# Antibody substitutions at a charged surface of an archaeal HARE-type HTH domain

The site on this archaeal HTH HARE-type domain-containing protein posed a problem of mixed chemistry. A short nonpolar stretch of helix lay among acidic residues and scattered arginines, so an antibody Fv had to accommodate hydrophobic surface and both kinds of charge. Every structure and binding effect below was computed rather than measured, reflecting a structure prediction model's assessment of the interface.

Target sequence: MTTMPLRGSAFERIRDVVTEHGTGEPLTAREILCLLDESDAHEEFESTHEIATVLGRRAQAGDVTVIRSSPYRYEL

Starting Fv: VH: QVQLQESGPGLVKPSQTLSLTCSFSGFSLSTDSNGVGWIRQPSGKGLEWLAHIWSDGNTYYNPSLKSRLTISKDTSKNQVSLKITSVTAADTAVYFCAHSRVYIIRYKYWGQGTLVTVSS VL: DIQMTQSTSSLSASVGDRVTITCRASQSIIRALNWYQQKPGKAVKLLIYYARFLASGVPSRFSGSGSGTDYTLTISSLQQEDFATYFCQQSYTNTATFGQGTKLEIK

A model of the two together, with the target as the first chain:
Amino acid sequence: MTTMPLRGSAFERIRDVVTEHGTGEPLTAREILCLLDESDAHEEFESTHEIATVLGRRAQAGDVTVIRSSPYRYEL
Amino acid sequence: QVQLQESGPGLVKPSQTLSLTCSFSGFSLSTDSNGVGWIRQPSGKGLEWLAHIWSDGNTYYNPSLKSRLTISKDTSKNQVSLKITSVTAADTAVYFCAHSRVYIIRYKYWGQGTLVTVSS
Amino acid sequence: DIQMTQSTSSLSASVGDRVTITCRASQSIIRALNWYQQKPGKAVKLLIYYARFLASGVPSRFSGSGSGTDYTLTISSLQQEDFATYFCQQSYTNTATFGQGTKLEIK
């Protein structure tokens, strides 16, 4: 078992930024990365892979809907 | 807090190599996902993207100019350089450098630009 | 290579007008498009990123929309300080391409 509480903290930062600054539509990991970079979120996300990893884990738990377009879109 | 400043020769003769330097502060090109790009603008005309370098060392060039362009970085001096070989009057422009992050070319911070004139 | 076209090179408008500036990509860029504002003597300013998100510190009268190949920048009520040149730029690939620019002038 890896560090579960730290992953929840990363997800909550993504969700907060998307809720405050998004448009309510499903977003790609690249769009989310741009929102995070533009906001004052303090966790440094440096790649779309990091975003996709966090959101993919939460999608397995049912907290995120994945739309399997090309590229994937996430509904938070 | 992020600042960029261009410097260049001002005047260059045709067929010579134009060398430009972007000096910056407020970020590093050594470890983070920072990047610097070069954009030029001839008098009264639009913006033309030239080249970009990321902190990981990857470089990208305008395909129509690629054979003449070289971008490089000096991470210890917080500088990025651009060279343009075999210049002509068509290379007369204001040259800007600009900062982006996270491997996405979205230029949030720009220098004020430096004029380079190619004239015999 | 992706070409970006701003078919209108200049546009005249009055303070208070709603203004729309258009940009077309030569292929779908899936909203990977930025809008910039340029005024003489001032640094270029990012206004809109990913077609529709407002950059920090940009007034809410600016908005962006579009998808696929067709994108727009809208100023809902033009202010004196909005007279400038506006550029679109694709960020879909590892390179970038700017549109030719649209100069917004006082009518």

Numbering is sequential along each chain. Antibody residues are labelled VH or VL, and unlabelled residues belong to the target. In the starting model, CDR-H3 lay against the helix from R30 to E38, while VL touched that helix and the preceding loop. Each design was made from, and compared with, the best so far, called the baseline.

## 1. VH Y103->G

VH Y103->G, in CDR-H3, underperformed in silico. The tyrosine had only grazed R30 and E46, yet the glycine design could not be placed confidently on the target. Such faint contacts did not explain the result, though glycine may have loosened the loop.

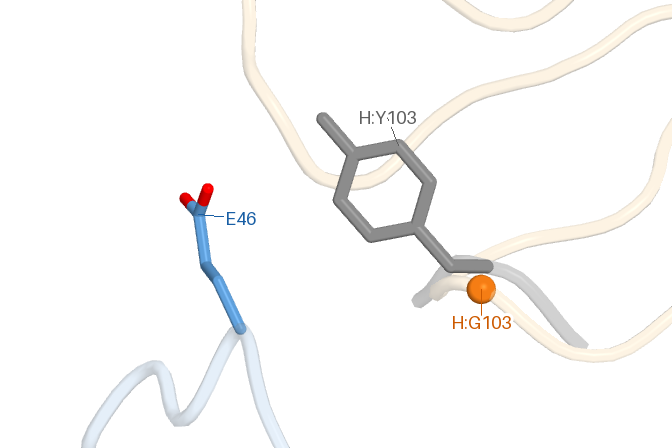
VH Y103->G near E46, laid onto the baseline pose, with the old side chain gray, the new residue orange and the target blue. In every panel, a dashed line is a polar contact in that particular model; the description keeps to bonds found in a majority of the models.

## 2. VL Y49->F

The framework substitution VL Y49->F was favored by the calculation and entered the baseline. Both rings rested against C34, L35 and E38, and VL S56 gained a hydrogen bond to E38. Removing the hydroxyl may have suited this partly nonpolar surface.

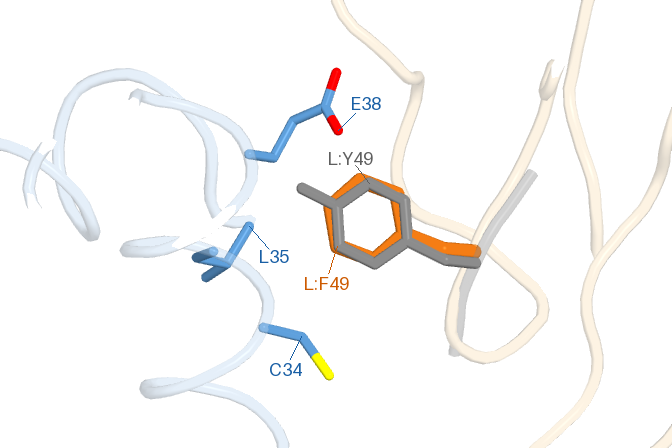
VL Y49->F with C34, L35 and E38.

## 3. VL I30->D

Computed binding went up with VL I30->D in CDR-L1, which was carried forward. Isoleucine had made no lasting target contact, whereas aspartate formed a salt bridge with R73, on a target strand. VH R101 also settled against D37. The new charge pair was the likeliest source of the gain.

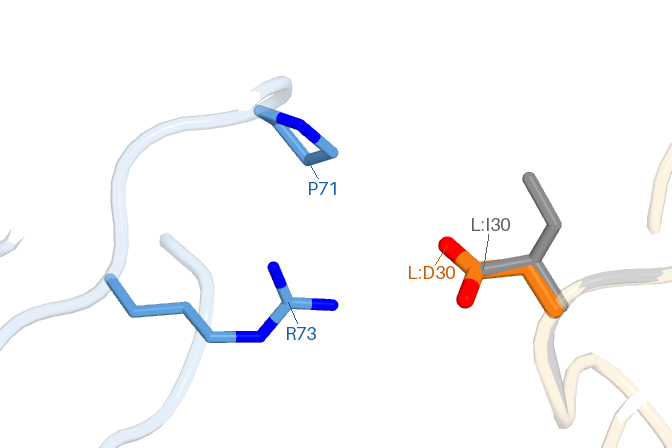
VL I30->D with P71 and R73.

## 4. VH R106->I and VL A55->R

Together, VH R106->I in CDR-H3 and VL A55->R in CDR-L2 outperformed the baseline in silico, and both were kept. VH position 106 traded salt bridges with D37 and E38 for nonpolar contact with C34. VL position 55 only brushed E38, before and after.

VH K108 gained a salt bridge with D37 but stopped packing against E38, and VL R31 no longer sat near the like-charged R73. Covering C34 while a neighbor paired with D37 may have helped, but neither substitution could be credited alone.

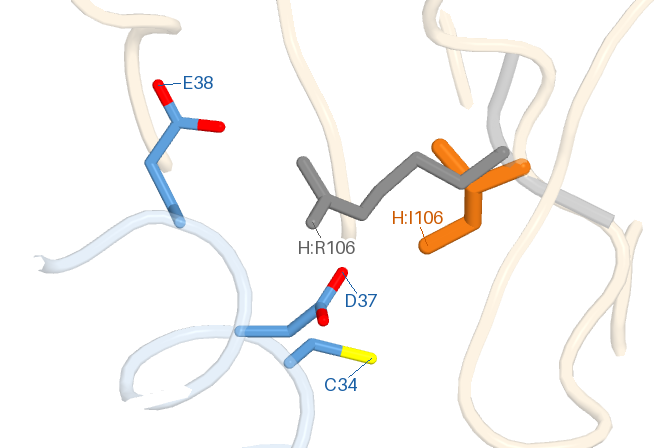
VH R106->I with C34, D37 and E38.

## 5. VH I104->L

With VH I104->L in CDR-H3, the Fv was predicted to bind far more weakly. Isoleucine had lain against R30 and C34; leucine reached only R30, although VL F53 gained contact with E31. Since the side chains are isomers, the position of the branch probably mattered for fitting against C34.

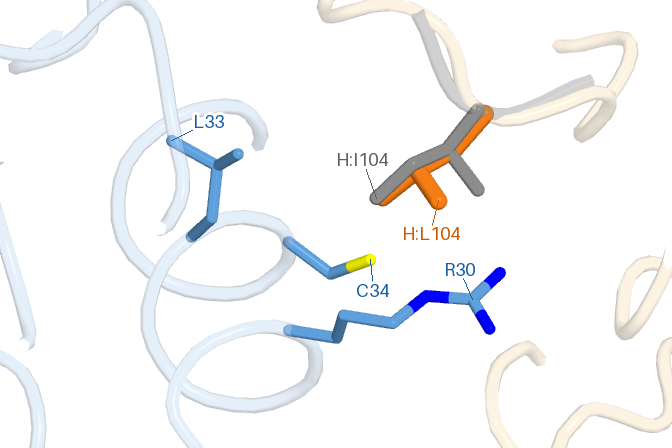
VH I104->L with R30, L33 and C34.

## 6. VH I104->Q

At the same position, VH I104->Q was disfavored by the calculation. Glutamine preserved contact with R30 and C34 and added a hydrogen bond to the R30 backbone, while VL F53 again met E31. Burying a polar amide may have cost more than that bond repaid. Retaining C34 could explain why the loss was milder than with leucine.

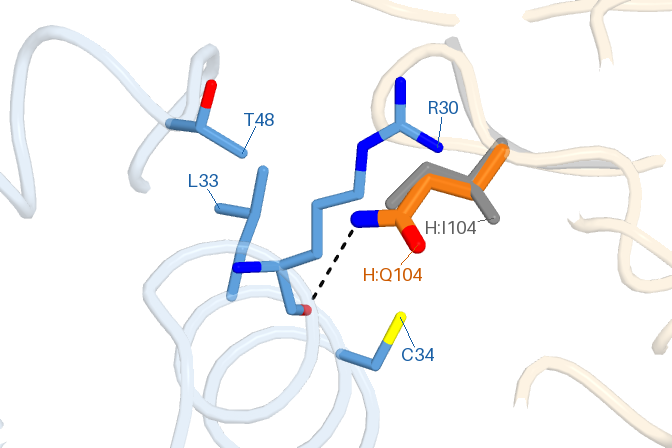
VH I104->Q with R30, L33, C34 and T48.

## 7. VL R55->S

Computed binding went down with VL R55->S in CDR-L2. Serine hydrogen-bonded to E38, which arginine had scarcely reached. However, VH K108 lost its D37 salt bridge and came to rest against E38. A positive charge here may have complemented the acidic helix or influenced where that lysine pointed.

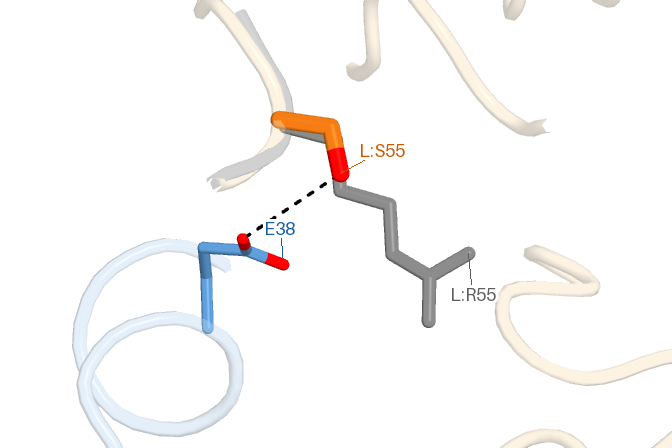
VL R55->S with E38.

## 8. VL Y50->R

VL Y50->R, also in CDR-L2, underperformed by a wide margin in silico. Tyrosine had hydrogen-bonded to R30 and covered R30, E31 and C34; the arginine design yielded no reliable binding geometry. Losing a central ring and bringing positive charge toward R30 were both plausible causes.

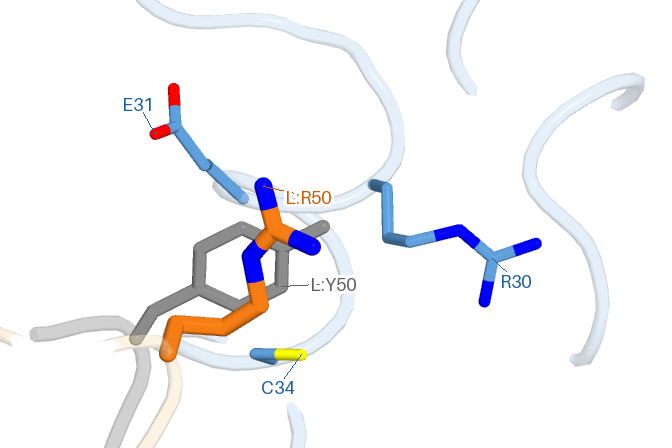
VL Y50->R with R30, E31 and C34.

## 9. VH I104->P

The calculation strongly disfavored VH I104->P. Proline kept the contact with R30 but, like leucine, missed C34. VL Y50 and VL S91 lost their hydrogen bonds to R30, and VH V102 left D37.

New contacts did not compensate: VH R101 with H42, VL F53 with L27, and a backbone hydrogen bond from VH Y103 to R30. Proline's constrained backbone may have reshaped CDR-H3 and shifted the wider interface.

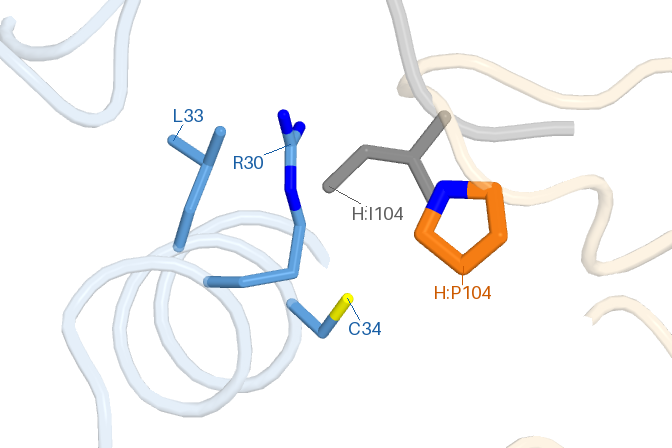
VH I104->P with R30, L33 and C34.

## 10. VL R31->Y

VL R31->Y in CDR-L1 left computed binding essentially unchanged and was not adopted. A salt bridge with E25 gave way to packing against R73, while VL R52 came close to the like charge of R73. Either these changes offset each other or the E25 bridge contributed little.

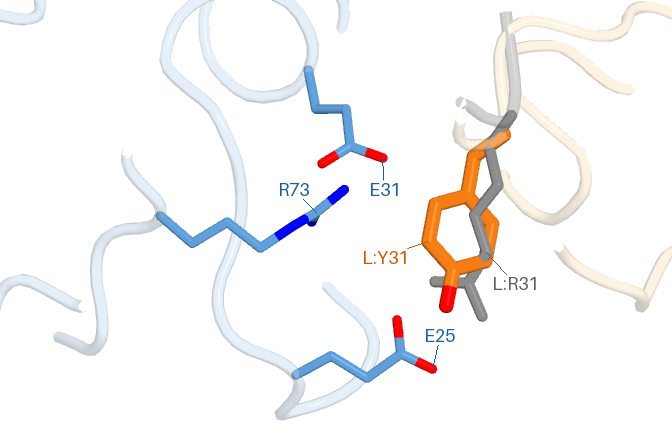
VL R31->Y with E25, E31 and R73.

## 11. VL R55->K

VL R55->K performed about as well as the baseline in silico, so arginine stayed. Lysine lay against E38 and formed a salt bridge with it, where arginine had made only glancing contact. Taken with the serine result, this suggested that positive charge mattered more here than a direct bond.

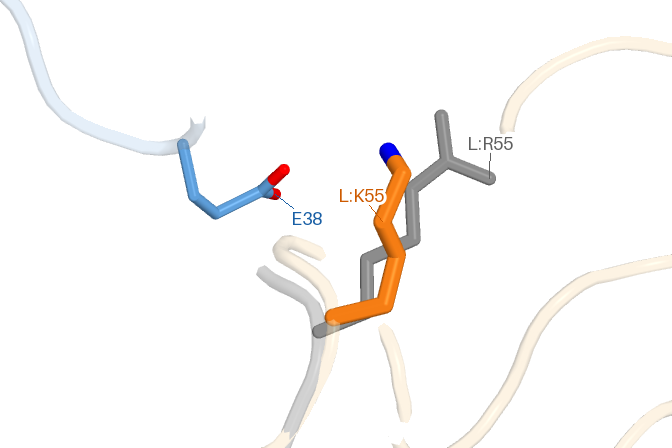
VL R55->K with E38.

## 12. VH D32->E and VL R31->P

The design combining VH D32->E in CDR-H1 with VL R31->P in CDR-L1 was predicted to bind more weakly. The aspartate had sat near the like-charged E46, which glutamate only skimmed. Proline gave up the E25 salt bridge and hardly reached E31.

Also lost were the salt bridges from VL D30 to R73 and VH K108 to E38, and the hydrogen bond from VL Y50 to R30. Proline may have distorted CDR-L1, but its effect was not isolated.

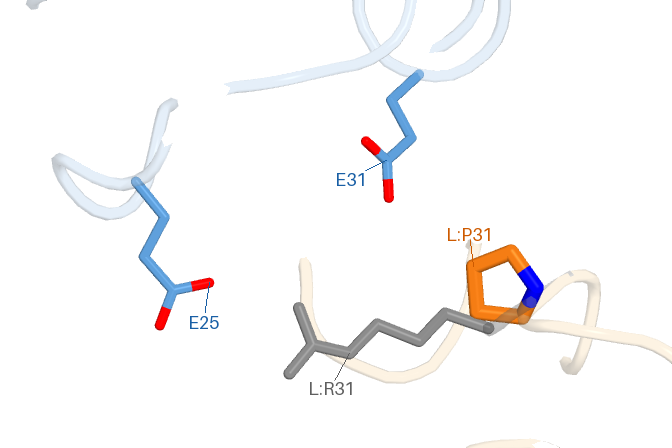
VL R31->P with E25 and E31.

## 13. VL F53->T

In CDR-L2, VL F53->T lowered computed binding. Phenylalanine had spanned T23 in the loop and L35 in the helix, but threonine touched only L35. E31 switched its salt bridge from VL R52 to VL R31, which also approached the like-charged R73. Threonine was probably too small to cover this surface.

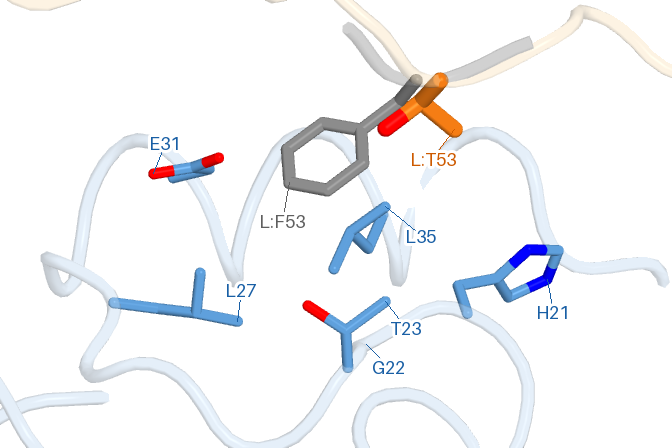
VL F53->T with H21, G22, T23, L27, E31 and L35.

## 14. VL D30->Y

Computed binding fell sharply with VL D30->Y in CDR-L1. The R73 salt bridge disappeared, and tyrosine, like the original isoleucine, found no stable partner. This supported the inference that the position benefited from negative charge rather than bulk.

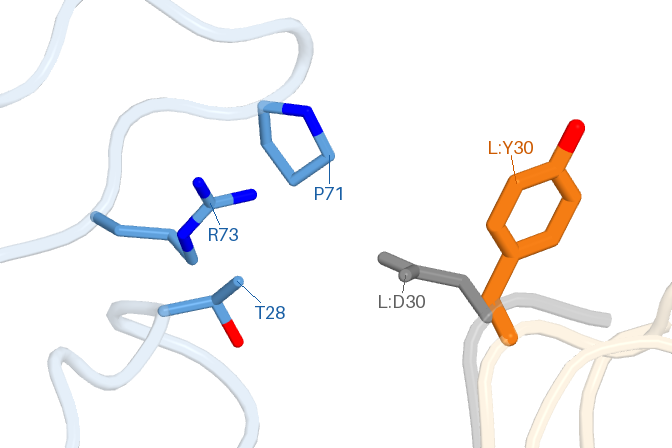
VL D30->Y with T28, P71 and R73.

## 15. VH R101->A and VL S91->D

Pairing VH R101->A in CDR-H3 with VL S91->D in CDR-L3 was heavily disfavored by the calculation. The arginine had packed and formed a salt bridge with D37, and the serine had made a backbone hydrogen bond to R30. The new design could not be positioned with confidence. Removing a cation and adding an anion may both have hurt at this largely acidic site, but their shares were unresolved.

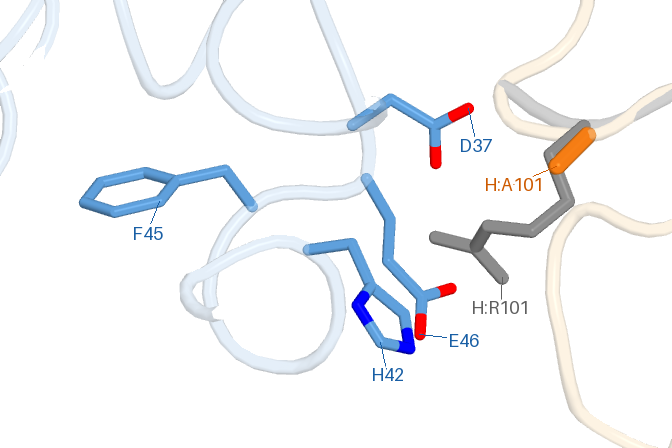
VH R101->A laid onto the baseline pose, with D37, H42, F45 and E46.

## What the predictions favored

Design 4 was the best overall, carrying VH R106->I, VL I30->D, VL Y49->F and VL A55->R. It far outperformed the starting Fv in silico, and its interface was modelled with moderate confidence.

Its sequence: VH: QVQLQESGPGLVKPSQTLSLTCSFSGFSLSTDSNGVGWIRQPSGKGLEWLAHIWSDGNTYYNPSLKSRLTISKDTSKNQVSLKITSVTAADTAVYFCAHSRVYIIIYKYWGQGTLVTVSS VL: DIQMTQSTSSLSASVGDRVTITCRASQSIDRALNWYQQKPGKAVKLLIFYARFLRSGVPSRFSGSGSGTDYTLTISSLQQEDFATYFCQQSYTNTATFGQGTKLEIK

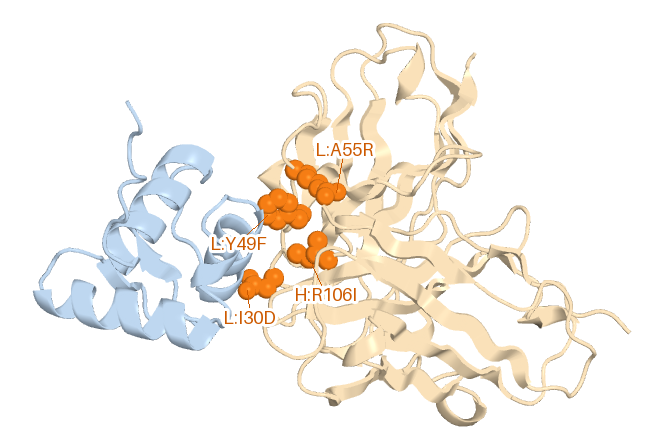
The whole complex, with the target pale blue, the Fv pale orange and side chains that differ from the start as orange spheres.

The predictions favored a nonpolar center over C34 and L35: isoleucine at VH 104, phenylalanine at VL 49 and VL 53, and tyrosine at VL 50, which also hydrogen-bonded to R30. Isoleucine at VH 106 fitted this pattern, though it was tested only in a pair.

Around that center they favored complementary charges, with aspartate at VL 30 facing R73 and arginine or lysine at VL 55 near E38. The best model also paired VH R101, VH K108 and VL R52 with target acids, although none was varied alone. VL 31 tolerated either arginine or tyrosine.

The calculations argued against changing the shape or polarity of VH I104, replacing the CDR-L2 rings with small or charged residues, and putting glycine or proline at the CDR-H3 positions tested. An added hydrogen bond did not make up for losing a well-fitted nonpolar side chain or a well-placed charge.